Edits to a minibinder against a flavin reductase-like protein

The target was a flavin reductase-like domain-containing protein from Woeseia sp., possibly a single domain of it.

Target sequence: MSKIIATNSMTDTKLLRKYLGKWATGVAVVTCRDNDGLLYGRTINSFSSVSLDPPLVLWSLSKEANSLSVFLDTKYFAINVLSTSQQSIIRHFSSNNHKQFNNIEYTLSSNNNPILIDNLATFQCKAHDVYSCGDHFIIIGEVTRFATTEQTPLIFFNSSYSEVVT

Starting binder sequence: DRELFYSFLRQFFGNEEFDQAVAEMFRAMRDLSPAERREFYREFRREYERLKAELAASGASEEEIAARARERYLEFAREFLRRVAARR

Backbone model:
Amino acid sequence: MSKIIATNSMTDTKLLRKYLGKWATGVAVVTCRDNDGLLYGRTINSFSSVSLDPPLVLWSLSKEANSLSVFLDTKYFAINVLSTSQQSIIRHFSSNNHKQFNNIEYTLSSNNNPILIDNLATFQCKAHDVYSCGDHFIIIGEVTRFATTEQTPLIFFNSSYSEVVT
Amino acid sequence: DRELFYSFLRQFFGNEEFDQAVAEMFRAMRDLSPAERREFYREFRREYERLKAELAASGASEEEIAARARERYLEFAREFLRRVAARR
Repeated sequence: MSKIIATNSMTDTKLLRKYLGKWATGVAVVTCRDNDGLLYGRTINSFSSVSLDPPLVLWSLSKEANSLSVFLDTKYFAINVLSTSQQSIIRHFSSNNHKQFNNIEYTLSSNNNPILIDNLATFQCKAHDVYSCGDHFIIIGEVTRFATTEQTPLIFFNSSYSEVVT
Repeated sequence: DRELFYSFLRQFFGNEEFDQAVAEMFRAMRDLSPAERREFYREFRREYERLKAELAASGASEEEIAARARERYLEFAREFLRRVAARR
């Protein structure tokens, strides 16, 4: 029997984040290149499908992120859905470090965006729309190319990284 | 340049209409040439200095300053983009 835990209008944001962690997600890194050729990546768990026709996906980005202006400005970005073999690279994209791609293997898309090696899936996107929603922007991408592999998905649950047991 | 400009704008975040307009402005600016972007940032800096001087003389509250900055920035950005579009 589960215990019911009530919150009130003064809900601690840390508590809300903990409870949001009960919704298991995949893990992705959103990558792009700025106008000066610098590469950016950001680890997310907010990826979702939106539409099949047109082919749309979404993710959200904090208004306090140091890379926000880059992702708002870019015409193209890639969603790198992570496999369990990629868990070690998460540290590179969890910080506000401009040297994120040092020591990371990647290829380049036709739009010169970094595509990580060993992705479970890759969605190459053209920027479509952006919506302000509280302390985040919702970013919509139109998928122009996509690929998958048969690798095991990296999972985020209970504020921790896990894997599916099969 | 982009980062300095963005760092200025994020002082005024917290208004959904403004925050949405900033996102839309970045989308509209992505097709500008490097020269057009430099022109934008130069003209923006001049406009910001004018606004700062005007508000310093007025004794406006921080909230009133933020509201006026949001308004002035959006007007400037729209006018600049219209001017660039007309050149094409």

All structures and binding effects described here were computed, and none was measured.

Candidate 1. The starting binder, the first template, received arginine 10 to phenylalanine, phenylalanine 26 to leucine, arginine 30 to asparagine and arginine 37 to lysine. Arg10 had hydrogen-bonded to the backbone of target Glu64, Phe26 had rested on Ser69, Leu72 and Asp73, Arg30 had lain against Lys75, and Arg37 had formed a salt bridge with Asp73. Predictions suggested that these edits might render the binder far less potent than the template. No reliable complex emerged, so no new contacts could be read.

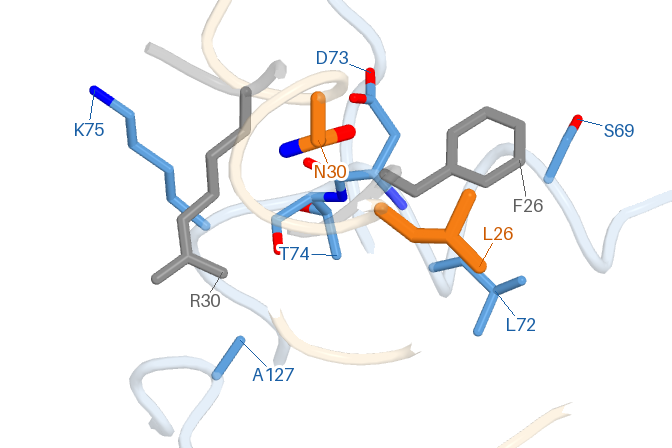
Phenylalanine 26 to leucine and arginine 30 to asparagine, overlaid on the template pose near target Leu72, Asp73 and Lys75, with old side chains gray, new ones orange and target residues blue. Throughout, dashed lines are the polar contacts of just the one model drawn; the discussion ignores those that don't recur across predictions.

Candidate 2. The edits were tyrosine 6 to phenylalanine, phenylalanine 26 to leucine, arginine 27 to tyrosine and arginine 30 to aspartate. Tyr6 had covered target Leu68 and Ser69, and Arg27 had hydrogen-bonded to the His128 backbone; Phe26 and Arg30 sat as before. Computed for this set: much weaker binding. Its placement was uncertain. Trading two arginines for a neutral and an acidic residue perhaps suited this aspartate-rich surface poorly.

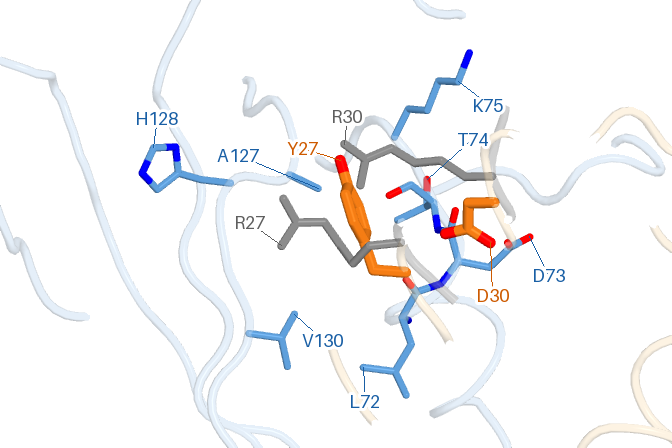
Arginine 27 to tyrosine and arginine 30 to aspartate, overlaid on the template pose near target Lys75 and His128.

Candidate 3. This combined glutamate 16 to leucine, glutamine 20 to methionine, phenylalanine 26 to serine and arginine 37 to glutamine. On the binder's second helix, Glu16 had paired with target Lys63 and hydrogen-bonded to Ser132 and the Gly134 backbone, while Gln20 had bonded to the backbone of Val130 and Ser132. In our computational screen, the edits were predicted to weaken binding sharply. No dependable pose remained, possibly because leucine and methionine could not supply those polar bonds.

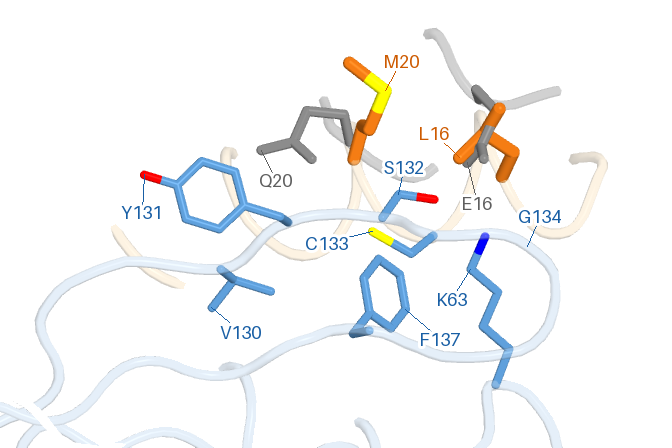
Glutamate 16 to leucine and glutamine 20 to methionine, overlaid on the template pose near target Lys63, Val130 and Ser132.

Candidate 4. Here we examined tyrosine 6 to phenylalanine, arginine 10 to glutamate, phenylalanine 26 to tyrosine and arginine 27 to glutamate. The old residues had met the target at Leu68, Glu64, Leu72 and His128, respectively. Predicted binding was greatly diminished. The complex was unresolved, though the new glutamates might have been repelled by target Glu64 and Asp129.

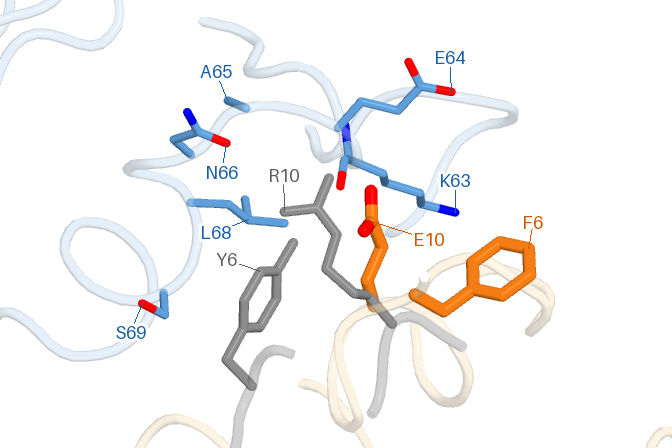
Tyrosine 6 to phenylalanine and arginine 10 to glutamate, overlaid on the template pose near target Glu64, Leu68 and Ser69.

Candidate 5. The same positions took tyrosine 6 to leucine, arginine 10 to phenylalanine, phenylalanine 26 to leucine and arginine 27 to glutamine. Tyr6 and Phe26 had both lain against target Ser69, and the arginines had bonded to target backbone. If I had to sum up the prediction, it would be "much worse". No trustworthy pose was found; the leucines may have covered less surface than the rings they replaced.

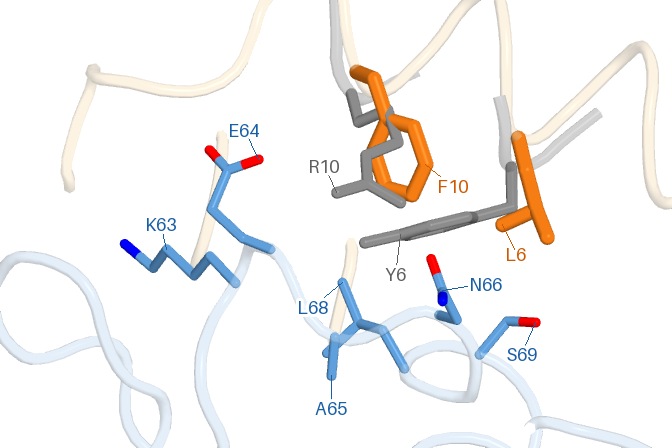
Tyrosine 6 to leucine and arginine 10 to phenylalanine near target Glu64, Leu68 and Ser69.

Candidate 6. The edits were tyrosine 6 to glutamate, glutamate 16 to arginine, arginine 30 to tyrosine and arginine 37 to glutamate. Tyr6 and Arg30 had touched target Leu68 and Lys75, while Glu16 and Arg37 had paired with Lys63 and Asp73. The modelling indicated that this set might render the binder far less potent. Its position could not be established. Both charge reversals would have turned salt bridges into like-charge encounters, a plausible cause.

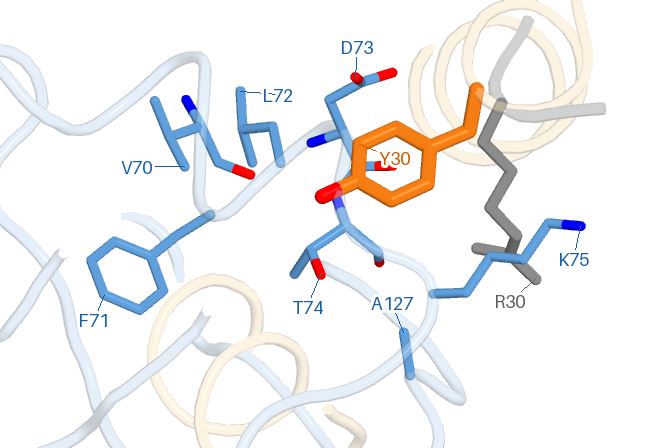
Arginine 30 to tyrosine, overlaid on the template pose near target Asp73, Thr74 and Lys75.

Candidate 7. This carried arginine 2 to methionine, glutamate 3 to tyrosine, alanine 23 to threonine and arginine 30 to glutamate. Arg2 had paired with target Asp34 and, like Glu3, hydrogen-bonded to Ser69. Ala23 had nestled against Val130 and Phe137, and Arg30 against Lys75. Computed for these edits: far weaker binding. With no credible pose, a lost salt bridge or crowding by the branched threonine remained only possibilities.

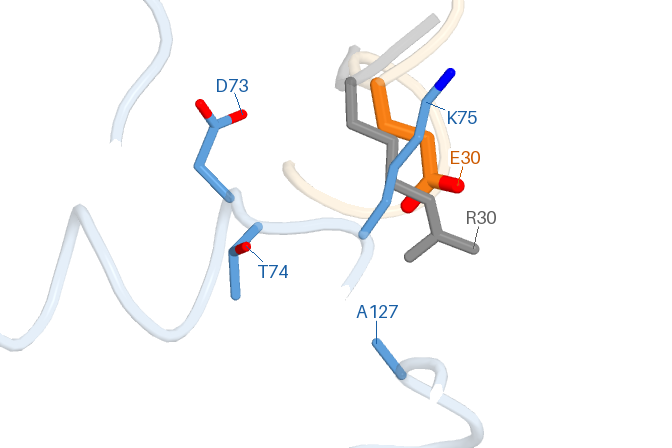
Arginine 30 to glutamate, overlaid on the template pose near target Asp73 and Lys75.

Candidate 8. The sole edit was leucine 32 to phenylalanine, in the loop after the binder's second helix, where Leu32 had made no lasting target contact. In our computational screen, it was predicted to strengthen binding, and this candidate became the template. Phe32 also stayed off the target, although binder Arg10 gained a salt bridge with target Glu64. The contacts did not clearly explain the gain; the ring may have steadied the binder's own fold.

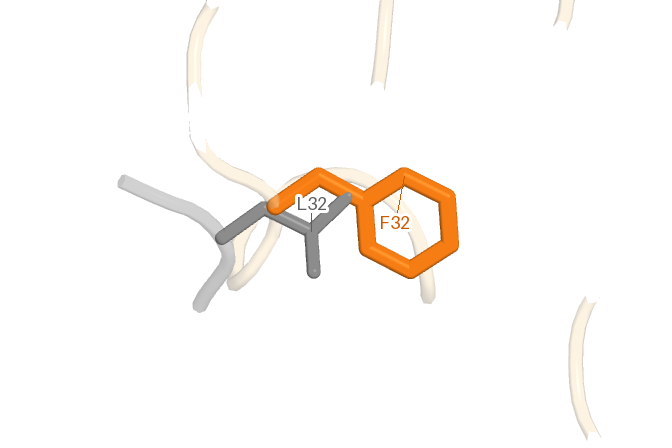
Leucine 32 to phenylalanine, with no target residue near enough to draw.

Candidate 9. Here we examined phenylalanine 13 to tyrosine, in the loop after the binder's first helix. Phe13 had leaned on target Lys63 and Phe137. Predicted binding was essentially unaffected, and the edit was not kept. Tyr13 lay against Leu68 and Phe137 and hydrogen-bonded to Ser69. Binder Arg2 gained a salt bridge with Asp36, and Tyr6 moved from Leu68 to Val70 and bonded to Asp73. However, Arg2 left Asp73 and Arg10 lost its backbone bond, so gains and losses may have cancelled.

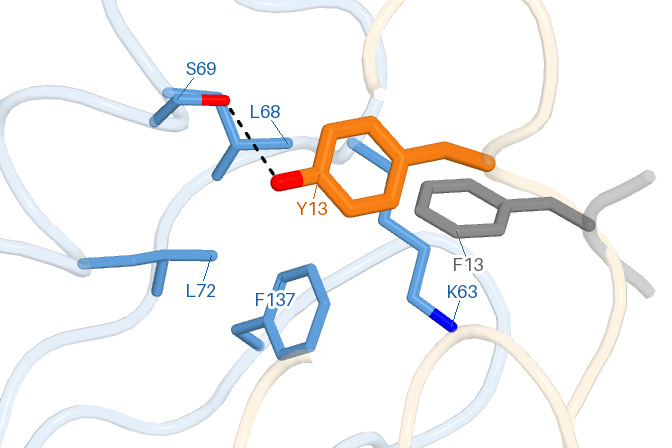
Phenylalanine 13 to tyrosine among target Lys63, Leu68, Ser69 and Phe137.

Candidate 10. The edits were arginine 2 to methionine, glutamate 16 to glutamine, phenylalanine 26 to tyrosine and arginine 37 to proline. In this template, Arg2 had touched target Ser69, Val70 and Asp73, Phe26 had touched Ser69, and Glu16 and Arg37 had held their salt bridges. Summed up briefly, the prediction was "far worse". No convincing complex formed. Neither bridge could have survived, and proline may have disturbed the binder's third helix.

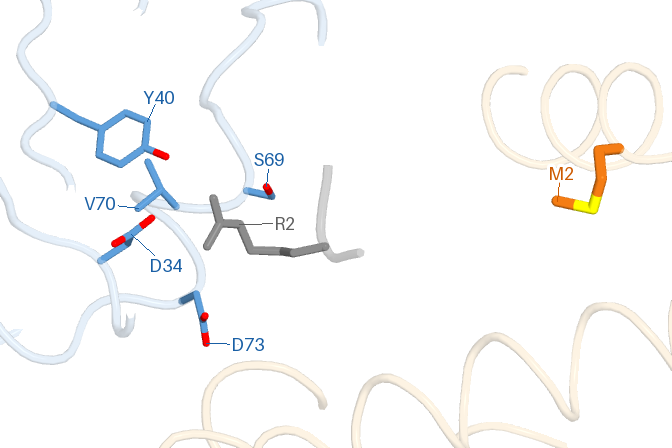
Arginine 2 to methionine, overlaid on the template pose near target Ser69, Val70 and Asp73.

Candidate 11. This combined arginine 2 to glutamine, phenylalanine 26 to tyrosine, arginine 27 to glutamine and methionine 29 to asparagine. Arg2 and Phe26 had met target Ser69, Arg27 had engaged His128, Asp129 and Val130, and Met29 had grazed Asp73. By prediction, the edits might render the binder much less potent. The pose was indeterminate; removing positive charge near target aspartates possibly contributed.

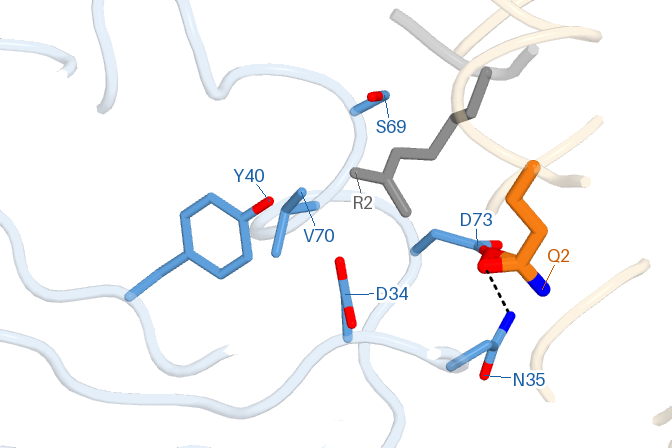
Arginine 2 to glutamine near target Asp34, Ser69 and Asp73.

Candidate 12. The edits were glutamate 3 to glutamine, glutamate 16 to histidine, glutamine 20 to glutamate and methionine 29 to isoleucine. Glu3 had bonded to target Ser69, Glu16 to Lys63 and Ser132, and Gln20 to the Val130 and Ser132 backbone, while Met29 had brushed Asp73. Computed for this set: much weaker binding. No placement was reliable. Histidine lacked the negative charge to pair with Lys63, and glutamate lacked glutamine's hydrogen-bond donor; either might have mattered.

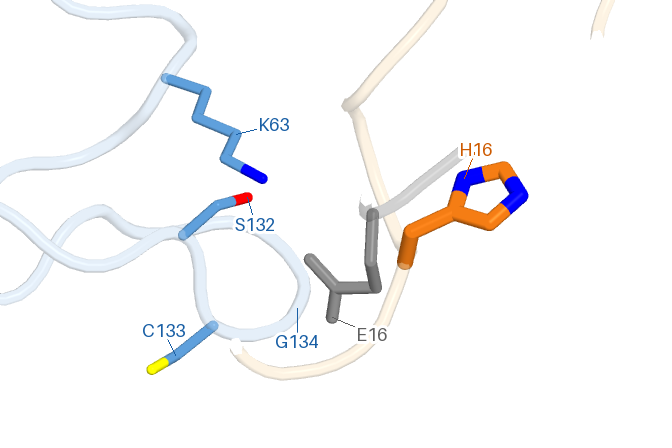
Glutamate 16 to histidine near target Lys63, Ser132 and Gly134.

Candidate 13. This carried arginine 10 to glutamine, phenylalanine 13 to tyrosine, methionine 25 to glutamine and glutamate 47 to phenylalanine. Arg10 had engaged target Glu64, Phe13 had touched Lys63 and Phe137, and the other two had made no steady target contact. In our computational screen, the set was predicted to strengthen binding, and it became the template, retaining Phe32. Gln10 hydrogen-bonded to the Lys63 backbone. Tyr13 settled against Leu68, Leu72 and Phe137 and bonded to Ser69, while binder Arg2 and Tyr6 rearranged as in candidate 9 and Phe26 left Ser69. Gln25 and Phe47 stayed off the interface. Because Tyr13 alone had been neutral, the gain probably required at least one of its companions.

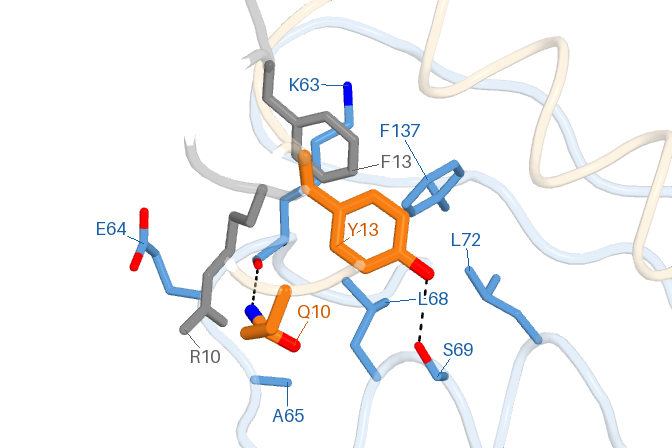
Arginine 10 to glutamine and phenylalanine 13 to tyrosine near target Lys63, Leu68, Ser69, Leu72 and Phe137.

Candidate 14. Here we examined phenylalanine 26 to glutamine alone. The ring had rested on target Leu72 and Asp73. Predicted binding was greatly diminished. Gln26 only skimmed Ser69, Leu72 and Asp73; binder Tyr6 lost its packing on Val70 and Asp73, and Tyr13 its bond to Ser69. Phe26 thus appeared to support neighbouring contacts as well as its own. Earlier candidates with leucine, serine or tyrosine here were consistent with a need for this particular nonpolar shape, though all carried other edits.

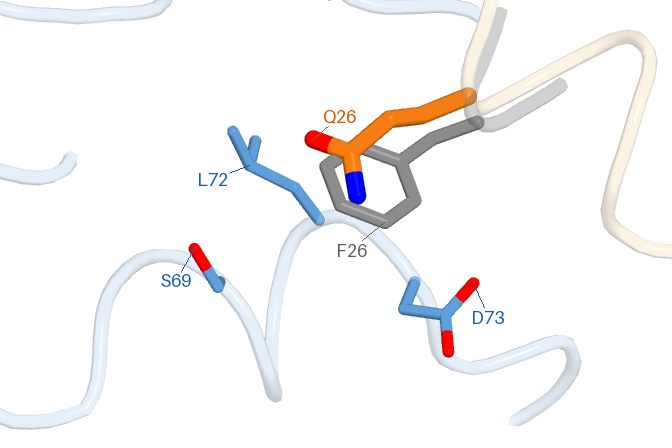
Phenylalanine 26 to glutamine beside target Ser69, Leu72 and Asp73.

Candidate 15. The edits were arginine 2 to aspartate, phenylalanine 26 to tryptophan, arginine 27 to phenylalanine and methionine 29 to tyrosine. Arg2 had paired with target Asp34 and Asp36, and Arg27 with Asp129, while Phe26 had covered Leu72 and Met29 had grazed Asp73. My short verdict on the prediction was "much worse". The binder found no secure pose. Asp2 would have faced like charges, and tryptophan may have been too bulky.

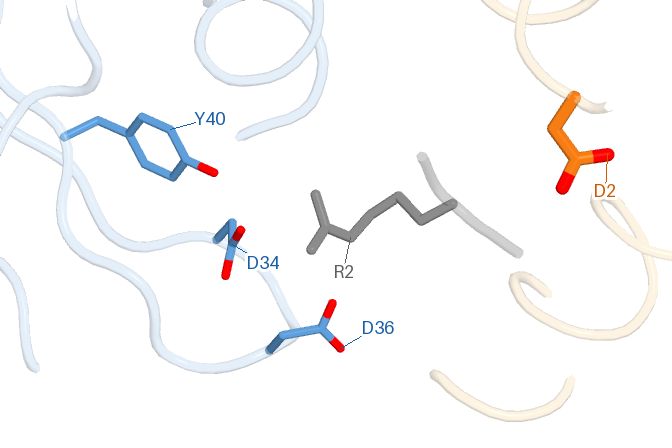
Arginine 2 to aspartate, overlaid on the template pose near target Asp34 and Asp36.

Candidate 16. This combined arginine 2 to tyrosine, glutamate 16 to glutamine, aspartate 19 to proline and arginine 27 to tryptophan. Glu16 and Asp19 had both paired with target Lys63, Asp19 had also touched Phe137, and the arginines had held their aspartate partners. The calculations suggested that the edits might render the binder far less potent. No dependable complex resulted, perhaps because every edit removed a paired charge and proline also strained the second helix.

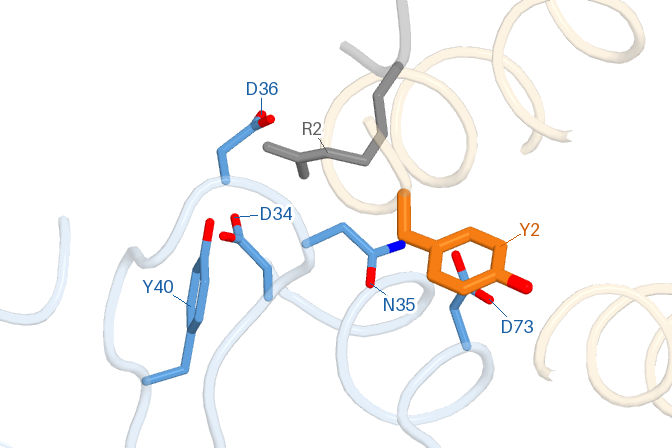
Arginine 2 to tyrosine, overlaid on the template pose near target Asp34, Asp36 and Tyr40.

Candidate 17. The edits were tyrosine 6 to asparagine, aspartate 19 to tyrosine, glutamine 20 to methionine and tyrosine 41 to lysine. Tyr6 had covered target Ser69, Val70 and Asp73, Asp19 had paired with Lys63, Gln20 had bonded to the Ser132 backbone, and Tyr41 had brushed Asp73. Computed for this set: weaker binding. The pose shifted. Asn6 hydrogen-bonded to Asn66 and Ser69, Tyr19 touched Lys63 and Phe137 without a salt bridge, Met20 hardly reached Ser132, and Lys41 paired with Asp36. Binder Tyr13 lost Leu68, Ser69 and Leu72. The new contacts apparently did not repay these losses.

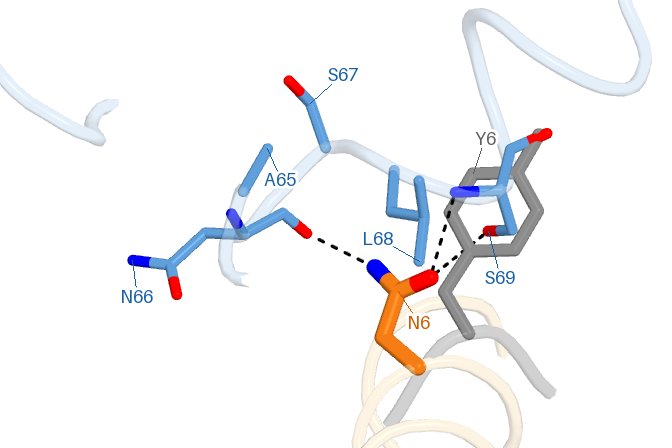
Tyrosine 6 to asparagine near target Asn66 and Ser69, with the template overlaid on the new pose.

Candidate 18. This carried arginine 2 to lysine, leucine 9 to alanine, glutamate 16 to aspartate and arginine 30 to tyrosine. Arg2 and Glu16 had held their salt bridges, and Leu9 had grazed target Ser69. Arg30 had bonded to the Leu72 backbone and lain along Asp73, Thr74, Lys75 and Ala127. In our computational screen, the edits were predicted to weaken binding severely. No reliable pose emerged. Lys2 and Asp16 kept their charges, so shorter reach or the other two edits may have been responsible.

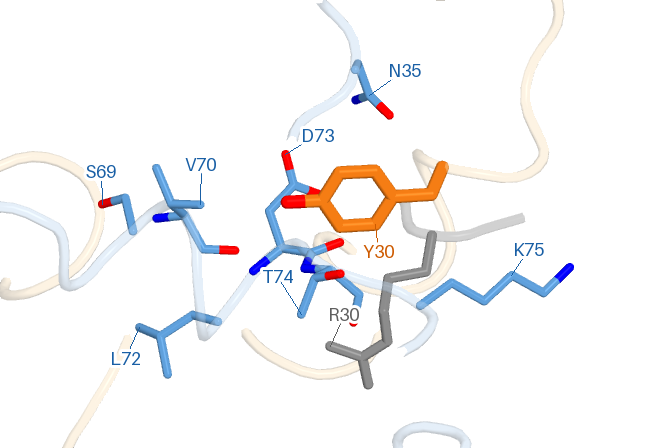
Arginine 30 to tyrosine, overlaid on the template pose near target Leu72, Asp73 and Lys75.

Candidate 13 was the best design overall, with a confidently modelled interface and far better predicted binding than the start. It differed from the start by Gln10, Tyr13, Gln25, Phe32 and Phe47.

Final binder sequence: DRELFYSFLQQFYGNEEFDQAVAEQFRAMRDFSPAERREFYREFRRFYERLKAELAASGASEEEIAARARERYLEFAREFLRRVAARR

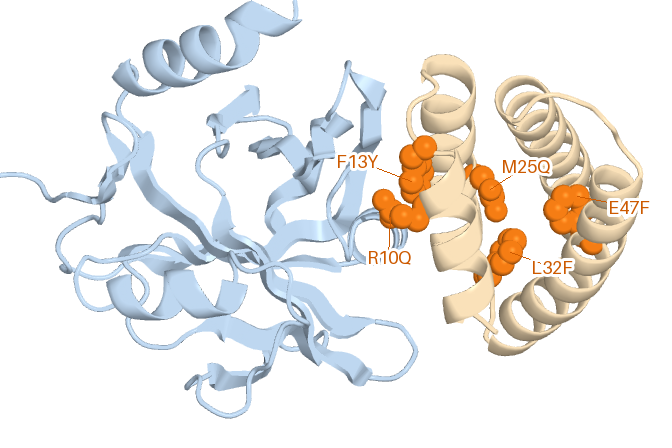
The final complex, with the target pale blue, the binder pale orange and side chains that differ from the start as orange spheres.

The predictions favored an aromatic centre on the binder: Phe26 against target Leu72 and Asp73, Tyr6 against Ser69, Val70 and Asp73, and Tyr13 against Leu68, Leu72 and Phe137. Phe26 had the most direct support, whereas position 13 tolerated either phenylalanine or tyrosine. The small Ala23 fitted against target Val130 and Phe137.

Around this centre, the favored design matched the target's charges. Binder Glu16 and Asp19 met Lys63, and Asp31 met Lys75, while arginines at 2, 27 and 37 met Asp34 and Asp36, Asp129, and Asp73, respectively. Binder Gln10, Gln20, Arg27 and Arg30 hydrogen-bonded to the target backbone. These preferences were less certain, since the positions were edited only in groups, if at all.

The predictions argued against replacing Phe26 and, more tentatively, against removing or reversing paired charges, putting proline in helices, or changing several contact residues at once. They favored keeping this interface largely intact while exploring positions outside it, as with Phe32.